Client: A tyrosine at the end of a helix stands out in this site. The target is a DUF6922 domain-containing protein from Candidatus Roizmanbacteria, and the binder is an antibody Fv.

Target sequence: MPNSLPLGFQKYFWDTDLKIINPKKNAVYVVERLLEWGDAKTIHWLENAYGRTYLKKIIIKTRRLSPKSANFYAHFYLINPKRILCLQKGFPQKQRTIWNRWVN

Starting design: VH: EVKLVESEGGLVQPGSSMKFSCTASGFKISNNANAWVRQVPGKGLEWVANIYRFGGSVDYLDSLKSRFIISRDNAKNILYLQMSSLKSEDTATYYCARLGYSGVMDYWGQGTTLTVSS VL: DIVMTQSQKFMSTSVGDRVSVTCKASQNVLGYLAWYQQKPGQSPKALIYSASSRASGVPDRFTGSGSGTDFTLTINNVQSEDLAYFCQQSFANDWTFGGGTKLEIK

Folding the sequences together gives this model.
């Protein structure tokens, strides 16, 4: 759909009605949420929607990825972990819910 | 039927600028990422640029980044490639393409030829 | 840049044969690998995406396999118009194609 998220993504936005989220205007919010909680199909959607350069930029600069997710994307996209804010020494750790985050 | 048609090619001198348009029908270009790819006769294909659905995000082949600009007009359903400071190595057939949701270029135009020669 | 190498520029074959076209990436591309077919005078056509998934409308005589750096397109029942095949990686920021493999039908 042009400017809306797929309906199947509602489960990743448990605190917001999907129809008020604009993937263009709210890009950082959408990307950060889906990178942390989404699965492999969600990552493919993100890549098609925003492009890999934008996603890598968010991964590097975001303050909202758990260390486990940030490490995964560092390996997945071959990003030097030292460039990723959430992986730097002294950055506050966040606990994450264990869910099916992706299927290869 | 999904269709992509590139504007007429041409013969230009080095240092010139040129703009290709690609008119889409059978789908809205705002619903997909779109690409430009070029091919020198007798050689393989070279990716040029992608424009994505949201945030005005674009990616370029690094060597072309300073001289080529991809853009689109969603209301007119047209994809563009603006090329400046053209060099002889830019001589090629240029294709516009639609990126399917899988990330593969699933529909291509028929191509338009740019010749850069003194 | 990730260099995509198709070491066989030309391959001789006959109608009905099974052939394998190979593609090697200079770095791990994590399965972000597509195959395209190009017939003379035509634009490329997508065959395979994600290393092994067939694009819409592509017959099952085309099979993609491999991972990491080594990829193969297998063509069963070669047709008289099966001409040129290109691999393409989309993992790195700069997308790159292999140099192509042309089938010479004898």
């Amino acid at each position: 759909m042009p400017n809306s998220l797929p309906l199947g993504f509602q489960k990743y936005f448990w605190d917001t009605d999907l129809k008020i989220i604009n993937p263009k205007k709210n890009a950082v919010y959408v990307v950060e949420r889906l990178l942390e909680w989404g699965d492999a199909k969600t990552i493919h959607w993100l890549e098609n929607a925003y492009g890999r350069t934008y996603l890598k930029k968010i991964i590097i600069k975001t303050r909202r990825l758990s260390p486990k997710s940030a490490n995964f994307y560092a390996h997945f996209y071959l990003i030097n972990p030292k460039r990723i804010l959430c992986l730097q020494k002294g950055f506050p750790q966040k606990q994450r819910t264990i869910w099916n985050r992706w299927v290869n | 039927e999904v269709k992509l048609v590139e504007s007429e090619g041409g013969l230009v001198q080095p240092g010139s600028s040129m703009k290709f348009s690609c008119t889409a029908s059978g789908f809205k270009i705002s619903n997909n990422a779109n690409a430009w790819v070029r091919q020198v006769p007798g050689k393989g294909l070279e990716w040029v640029a992608n424009i994505y659905r949201f945030g005005g995000s674009v990616d370029y082949l690094d060597s072309l980044k300073s001289r080529f600009i991809i853009s689109r007009d969603n209301a007119k359903n047209i994809l563009y490639l603006q090329m400046s400071s053209l060099k002889s190595e830019d001589t090629a057939t240029y294709y516009c393409a639609r990126l399917g949701y899988s990330g593969v270029m699933d529909y291509w135009g028929q191509g338009t030829t740019l010749t850069v020669s003194s | 840049d990730i260099v995509m190498t198709q070491s066989q520029k030309f391959m001789s074959t006959s109608v009905g044969d099974r052939v394998s076209v190979t593609c090697k990436a200079s770095q791990n591309v994590l399965g972000y690998l597509a195959w395209y077919q190009q017939k003379p005078g035509q634009s490329p056509k997508a065959l395979i995406y994600s290393a092994s998934s067939r694009a819409s409308g592509v017959p099952d005589r085309f099979t993609g396999s491999g991972s990491g750096t080594d990829f193969t397109l297998t063509i069963n029942n070669v047709q008289s118009e099966d001409l040129a095949y290109f691999c393409q990686q989309s993992f790195a920021n700069d997308w790159t194609f292999g140099g192509g493999t042309k089938l010479e039908i004898k």

How does the antibody meet that tyrosine?

Consultant: That is Tyr50, and CDR-H2 gathers around it, while the VL loops reach Glu47, Arg52 and Phe76. Numbering is sequential along each chain; binder residues carry VH or VL, and unlabelled residues are the target's. All structures and binding effects here are inferred by computation, not observed.

Client: If VH p.Phe54Gln is made in the first trial, would you call the result a stronger or weaker binder?

Consultant: Much weaker, by prediction. In CDR-H2, VH Phe54 rests against Pro23, Lys24, Trp45, Ala49 and Tyr50, with a backbone hydrogen bond to Ala49. Polar glutamine probably suits this greasy patch poorly, and no reliable binding geometry emerges. The starting design remains the baseline, meaning the best so far.

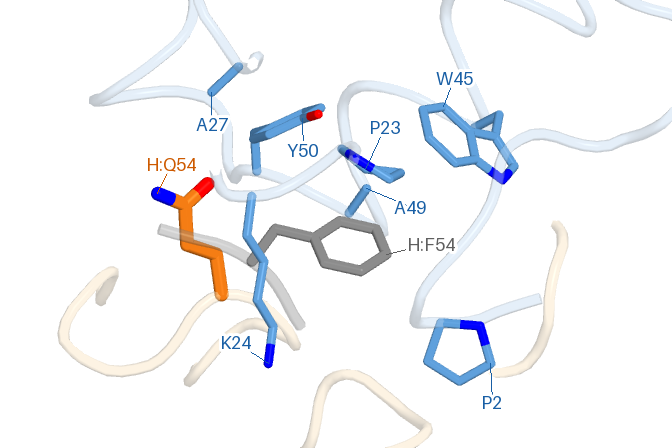
VH p.Phe54Gln near Pro23, Trp45 and Tyr50, with the old side chain gray, the new one orange and target residues blue. Only one of the repeated predictions is pictured each time, with dashes for its possible hydrogen bonds; the description keeps to bonds found in a majority of the models.

Client: Is the VH p.Asp59Asn variant a weaker or stronger partner?

Consultant: Far weaker, the prediction suggests. VH Asp59, also in CDR-H2, hydrogen-bonds to Thr53. Asparagine has nearly the same shape, yet the variant cannot be placed with confidence, so the charge or the paired acceptor oxygens may matter.

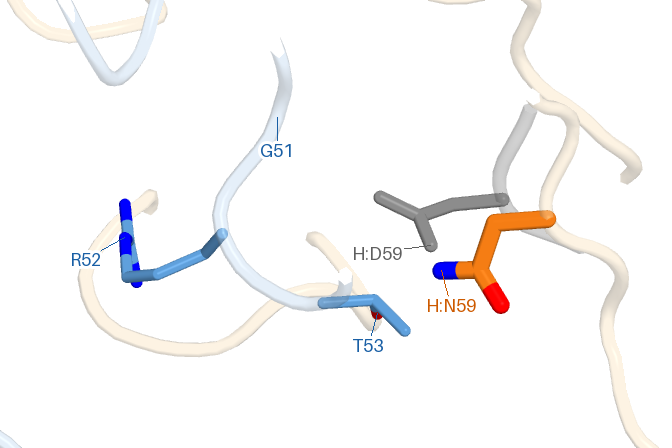
VH p.Asp59Asn overlaid on the earlier pose, beside Arg52 and Thr53.

Client: Does VH p.Tyr101His with VH p.Gly103Ala make the binder stick better?

Consultant: No, predicted binding stays roughly where it is, and neither is kept. In CDR-H3, histidine loses the tyrosine's faint contact with Asn48, while alanine picks one up. Both positions seem peripheral in this design.

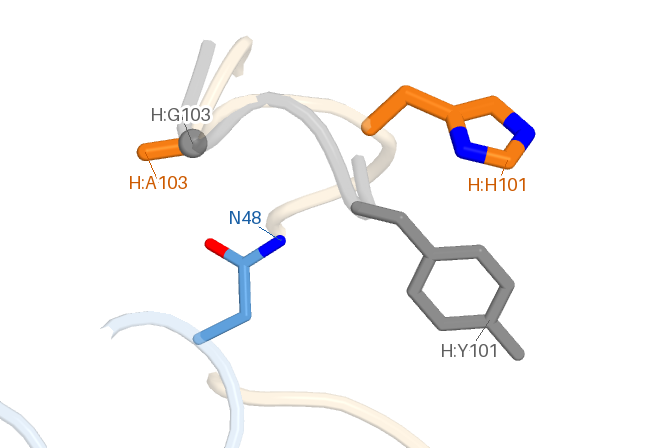
VH p.Tyr101His and VH p.Gly103Ala beside Asn48.

Client: Any binding penalty or bonus from VH p.Tyr52Leu with VH p.Phe54Ile?

Consultant: A large predicted penalty. VH Tyr52 in CDR-H2 lies against Tyr50 and Gly51. With both rings exchanged for branched chains, the complex becomes uncertain. Flat surfaces may fit better here, though this trial cannot divide the blame.

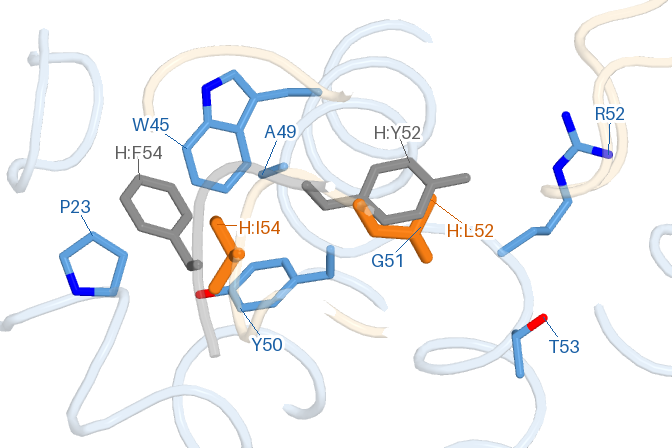
VH p.Tyr52Leu and VH p.Phe54Ile overlaid on the earlier pose, near Trp45, Tyr50 and Gly51.

Client: Is complex formation favoured or disfavoured by VH p.Tyr52His with VH p.Asp59His?

Consultant: Strongly disfavoured, as computed, with no dependable arrangement to inspect. Histidine plausibly offers Tyr50 less surface than tyrosine does, and imitates aspartate poorly beside Thr53.

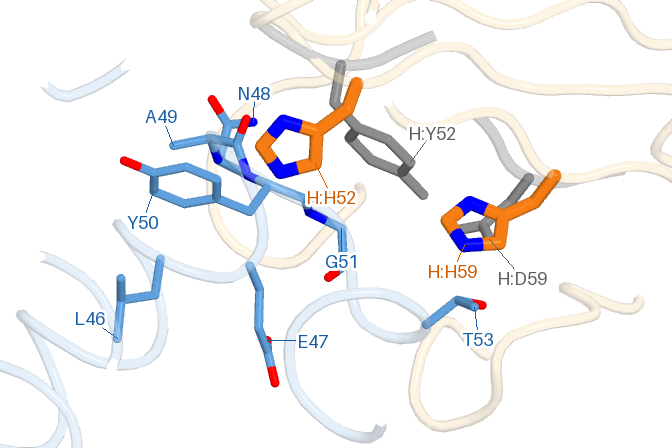
VH p.Tyr52His and VH p.Asp59His overlaid on the earlier pose, near Tyr50, Gly51 and Thr53.

Client: With VH p.Tyr52His and VH p.Phe54Asp, would you call the binder stronger or weaker?

Consultant: Much weaker in the model, which finds no convincing fit. Both rings flanking Tyr50 change, and aspartate would probably pay heavily to shed its water beside Pro23 and Trp45.

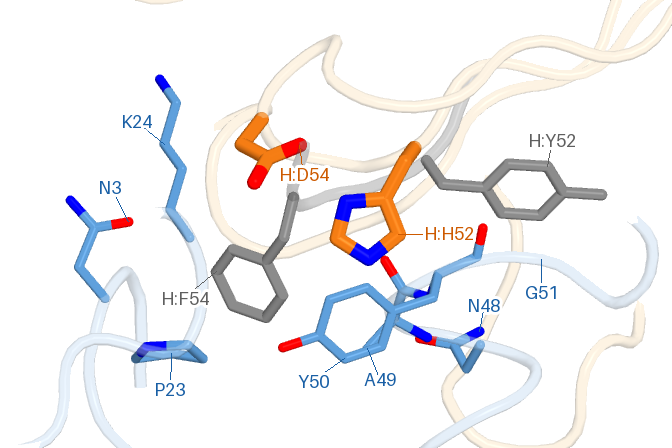
VH p.Tyr52His and VH p.Phe54Asp overlaid on the earlier pose, near Pro23, Lys24 and Tyr50.

Client: Is the VL p.Phe91Tyr variant a weaker or stronger partner?

Consultant: Stronger, it appears from the prediction, and it becomes the baseline. In CDR-L3, VL Phe91 leans on Tyr77 and Leu78. Tyrosine trades that packing for a hydrogen bond to the Phe76 backbone and keeps its own backbone bond to Arg52. The added hydroxyl likely explains the gain; VL Tyr32 also settles against His44.

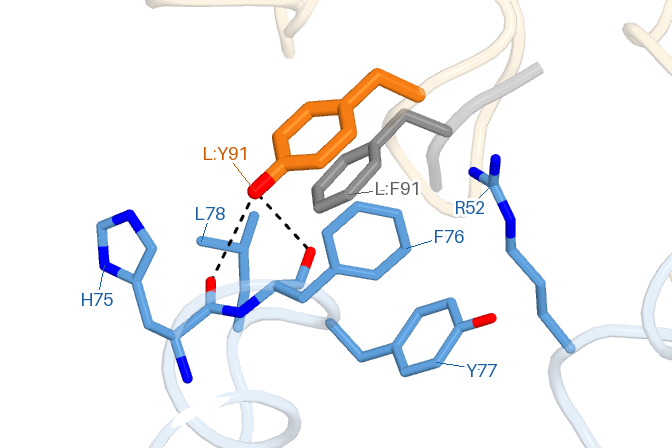
VL p.Phe91Tyr among Arg52, Phe76, Tyr77 and Leu78.

Client: Does VH p.Phe54Gln with VL p.Ser90Ala make it stick better?

Consultant: No, predicted binding is far worse, and the placement is unreliable. VL Ser90 in CDR-L3 bonds to Arg52 through its backbone, which alanine could also do. The glutamine is damaging alone in the first trial, making it the likelier cause.

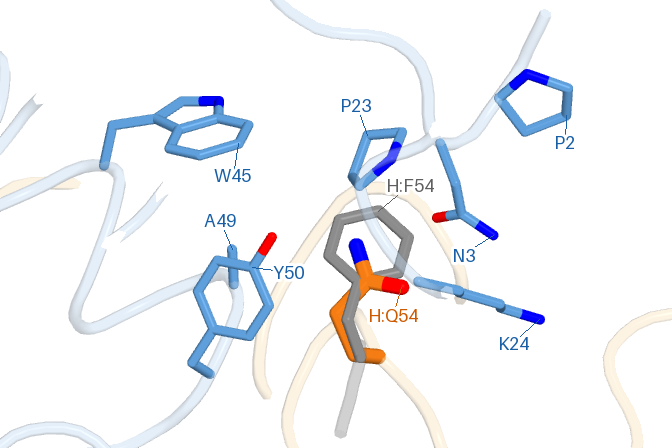
VH p.Phe54Gln near Pro23, Trp45 and Tyr50.

Client: Any penalty or bonus from VH p.Asp59Thr?

Consultant: A heavy computed penalty, with no trustworthy bound structure. Threonine is branched and neutral, and may be unable to reproduce the bond to Thr53. Together with the asparagine result, this suggests a need for the carboxylate beyond mere polarity.

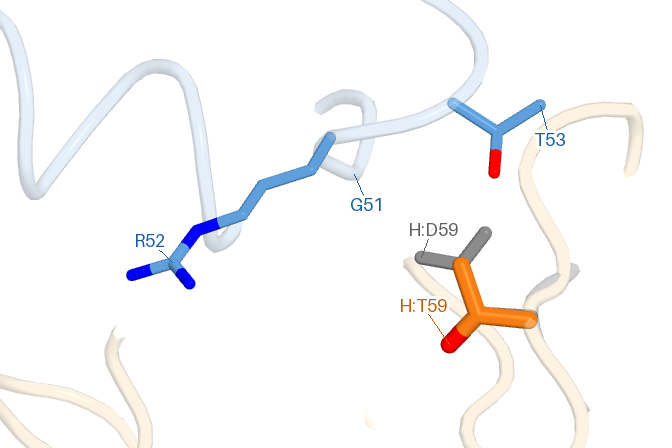
VH p.Asp59Thr overlaid on the earlier pose, beside Arg52 and Thr53.

Client: Is complex formation favoured or disfavoured by VH p.Ser57Ala with VL p.Asn93Ser?

Consultant: Disfavoured, by prediction. VH Ser57 in CDR-H2 hydrogen-bonds to the Tyr50 backbone, whereas alanine, lacking the hydroxyl, only grazes that residue. In CDR-L3, serine loses the light touch of VL Asn93 on Lys56. The missing bond seems the larger cost, but neither replacement is tested alone.

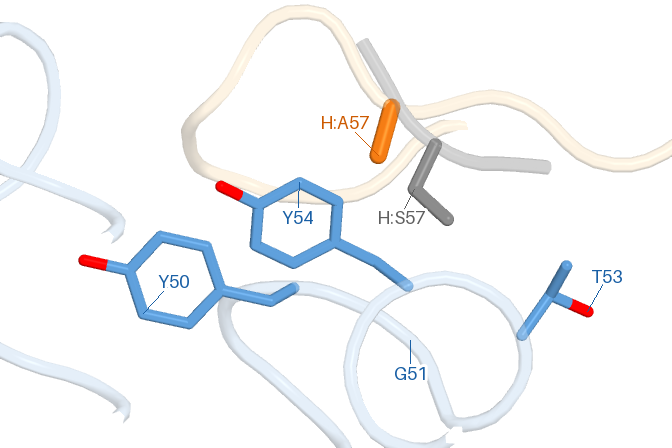
VH p.Ser57Ala beside Tyr50, Thr53 and Tyr54.

Client: If VH p.Gly55Ser and VH p.Gly100Tyr are made, is the result stronger or weaker?

Consultant: Neither; expected binding is comparable, so the baseline stands. VH Gly55 in CDR-H2 hardly reaches Tyr50, while serine bonds to its backbone and nestles against Tyr50 and Tyr54. VH position 100 in CDR-H3 only brushes Asn48 either way. The contacts do not explain the lack of gain.

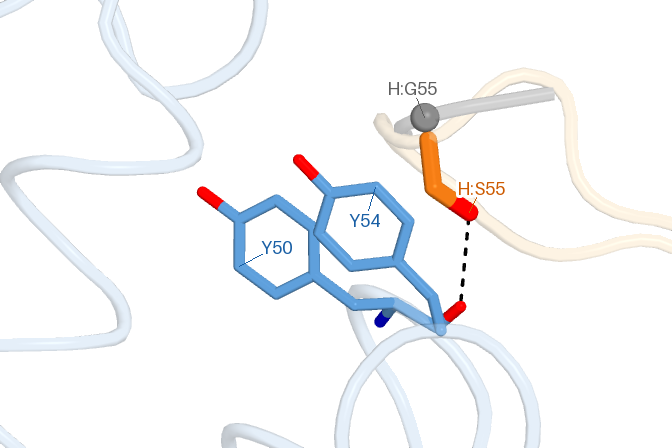
VH p.Gly55Ser beside Tyr50 and Tyr54.

Client: Is the variant with VH p.Phe54Ile and VL p.Tyr91Phe a weaker or stronger partner?

Consultant: Weaker, as modelled. Isoleucine keeps most of the ring's contacts but loses Trp45, and the VL reversion gives up the bond to the Phe76 backbone. A new hydrogen bond from VH Arg53 to Asn48 apparently cannot compensate. The reversion alone might explain the decline. This variant still docks in a defined way and differs from the fourth trial's only by keeping VH Tyr52, which implicates the leucine there.

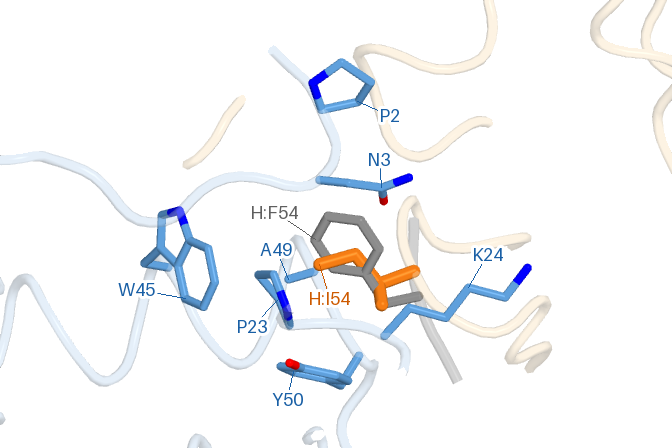
VH p.Phe54Ile near Pro23, Lys24, Trp45 and Tyr50.

Client: Does VH p.Asp59Asn with VL p.Tyr32Arg make the binder stick better?

Consultant: No, computed binding is far worse and the geometry unresolved. VL Tyr32 in CDR-L1 contacts His44, Glu47, Arg52 and Phe76, and hydrogen-bonds to Glu47. Arginine might pair with Glu47 or repel Arg52, but the asparagine, harmful by itself, masks its effect.

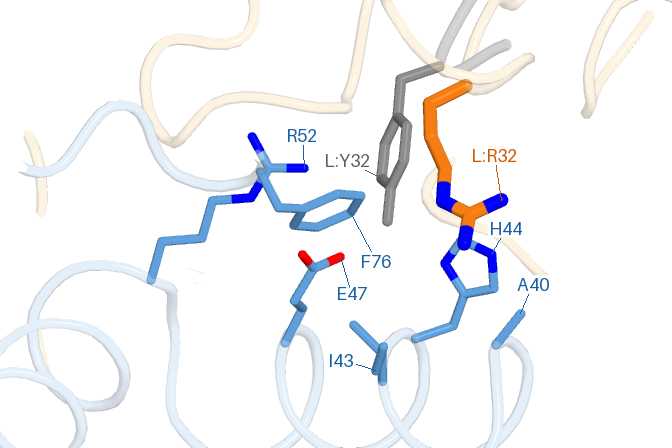
VL p.Tyr32Arg overlaid on the earlier pose, among His44, Glu47, Arg52 and Phe76.

Client: Any penalty or bonus from VH p.Tyr52Met with VL p.Tyr32Phe?

Consultant: A severe predicted penalty, without a credible bound arrangement. Methionine removes the ring beside Tyr50, and phenylalanine lacks a hydroxyl to offer Glu47. Either loss, or both, could be responsible.

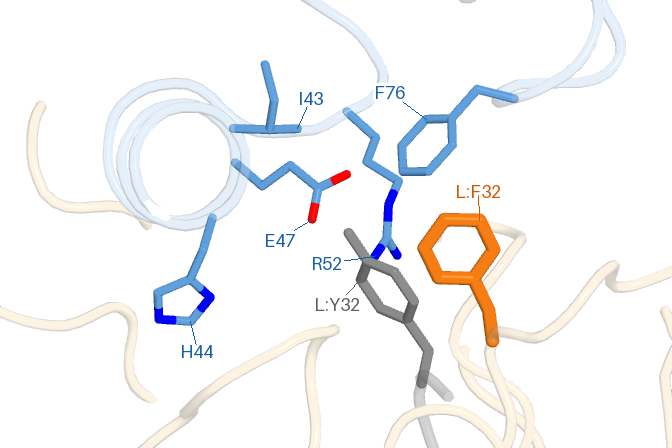
VL p.Tyr32Phe among His44, Glu47, Arg52 and Phe76.

Client: Is complex formation favoured or disfavoured by VH p.Asn31Asp with VH p.Gly55Leu?

Consultant: Strongly favoured in the prediction, and both enter the baseline. Where glycine only skims Tyr50, leucine fits against Lys24, Ala27, Tyr50 and Tyr54. In CDR-H1, VH Asp31 meets Pro2, whereas the asparagine has no lasting contact. VH Phe54 loses its backbone bond to Ala49. Burying more nonpolar surface is a plausible source of the gain, but the leucine is not tested separately.

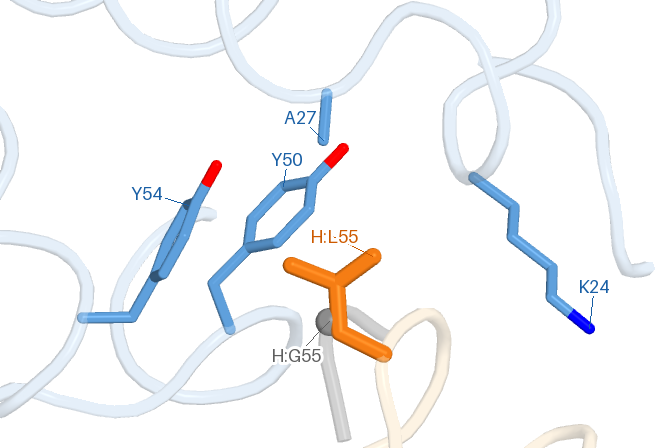
VH p.Gly55Leu among Lys24, Ala27, Tyr50 and Tyr54.

Client: With VH p.Ser102Ala and VL p.Ser53Thr, would you call it stronger or weaker?

Consultant: Neither; predicted binding is comparable, and the pair is not kept. VH position 102 in CDR-H3 just grazes His44 before and after, and VL position 53 in CDR-L2 has no stable contact. Elsewhere, VH Tyr101 moves from Trp45 and Asn48 to His44, VL Tyr32 bonds to His44, and VH Phe54 regains its Ala49 bond. These shifts may cancel out.

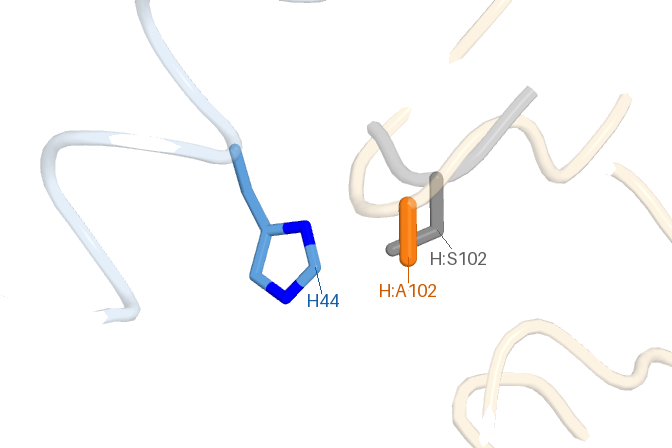
VH p.Ser102Ala beside His44.

Client: Is the variant with VH p.Ser57Asn and VL p.Asn93Asp a weaker or stronger partner?

Consultant: Stronger, as computed, and both join the baseline. VH Asn57 preserves the hydrogen bond to the Tyr50 backbone. VL Asn93, which in the preceding baseline hydrogen-bonds to Lys56, gives way to an aspartate that forms a salt bridge with it. VH Phe54 also gains contact with Asn3. Charge pairing may well help, though the two replacements cannot be separated.

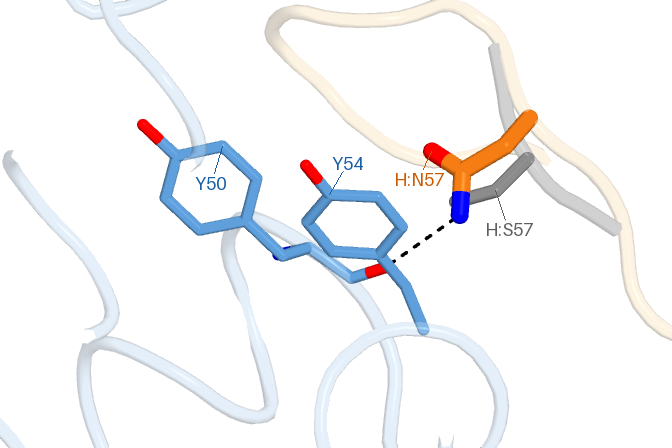
VH p.Ser57Asn beside Tyr50 and Tyr54.

Client: Which design is best overall?

Consultant: The one carrying VH p.Asn31Asp, VH p.Gly55Leu, VH p.Ser57Asn, VL p.Phe91Tyr and VL p.Asn93Asp. It is predicted to bind far better than the start, with a confidently modelled interface.

Final design: VH: EVKLVESEGGLVQPGSSMKFSCTASGFKISDNANAWVRQVPGKGLEWVANIYRFLGNVDYLDSLKSRFIISRDNAKNILYLQMSSLKSEDTATYYCARLGYSGVMDYWGQGTTLTVSS VL: DIVMTQSQKFMSTSVGDRVSVTCKASQNVLGYLAWYQQKPGQSPKALIYSASSRASGVPDRFTGSGSGTDFTLTINNVQSEDLAYFCQQSYADDWTFGGGTKLEIK

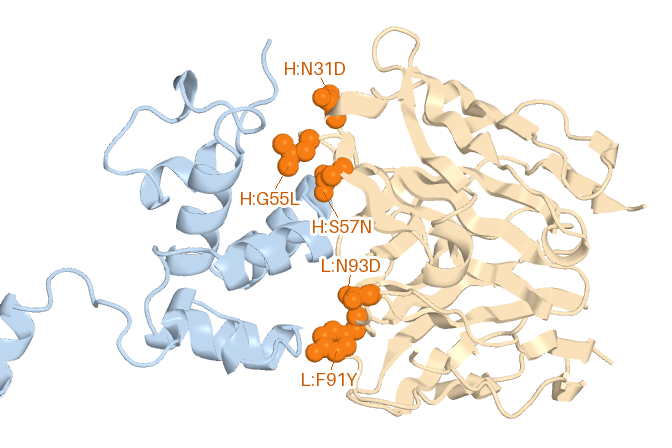
The whole final complex, with the target pale blue, the binder pale orange and side chains that differ from the start as orange spheres.

Client: What does this target want from a binder?

Consultant: The predictions favour a CDR-H2 that surrounds Tyr50: tyrosine at VH 52, phenylalanine at VH 54 reaching Trp45, and leucine at VH 55, whose benefit appears together with VH Asp31. Beside that packing, they favour a hydrogen-bonding side chain at VH 57 for the Tyr50 backbone and aspartate at VH 59 for Thr53.

On VL, they favour tyrosine at 91 for the Phe76 backbone and, alongside VH Asn57, aspartate at VL 93 facing Lys56. VL Tyr32 looks worth keeping against Glu47, although it is only ever changed along with another residue.

They argue against polar or charged side chains at VH 54, removing the carboxylate at VH 59, and giving up VH Tyr52. The replacements tried in CDR-H3 and CDR-L2 bring no predicted gain.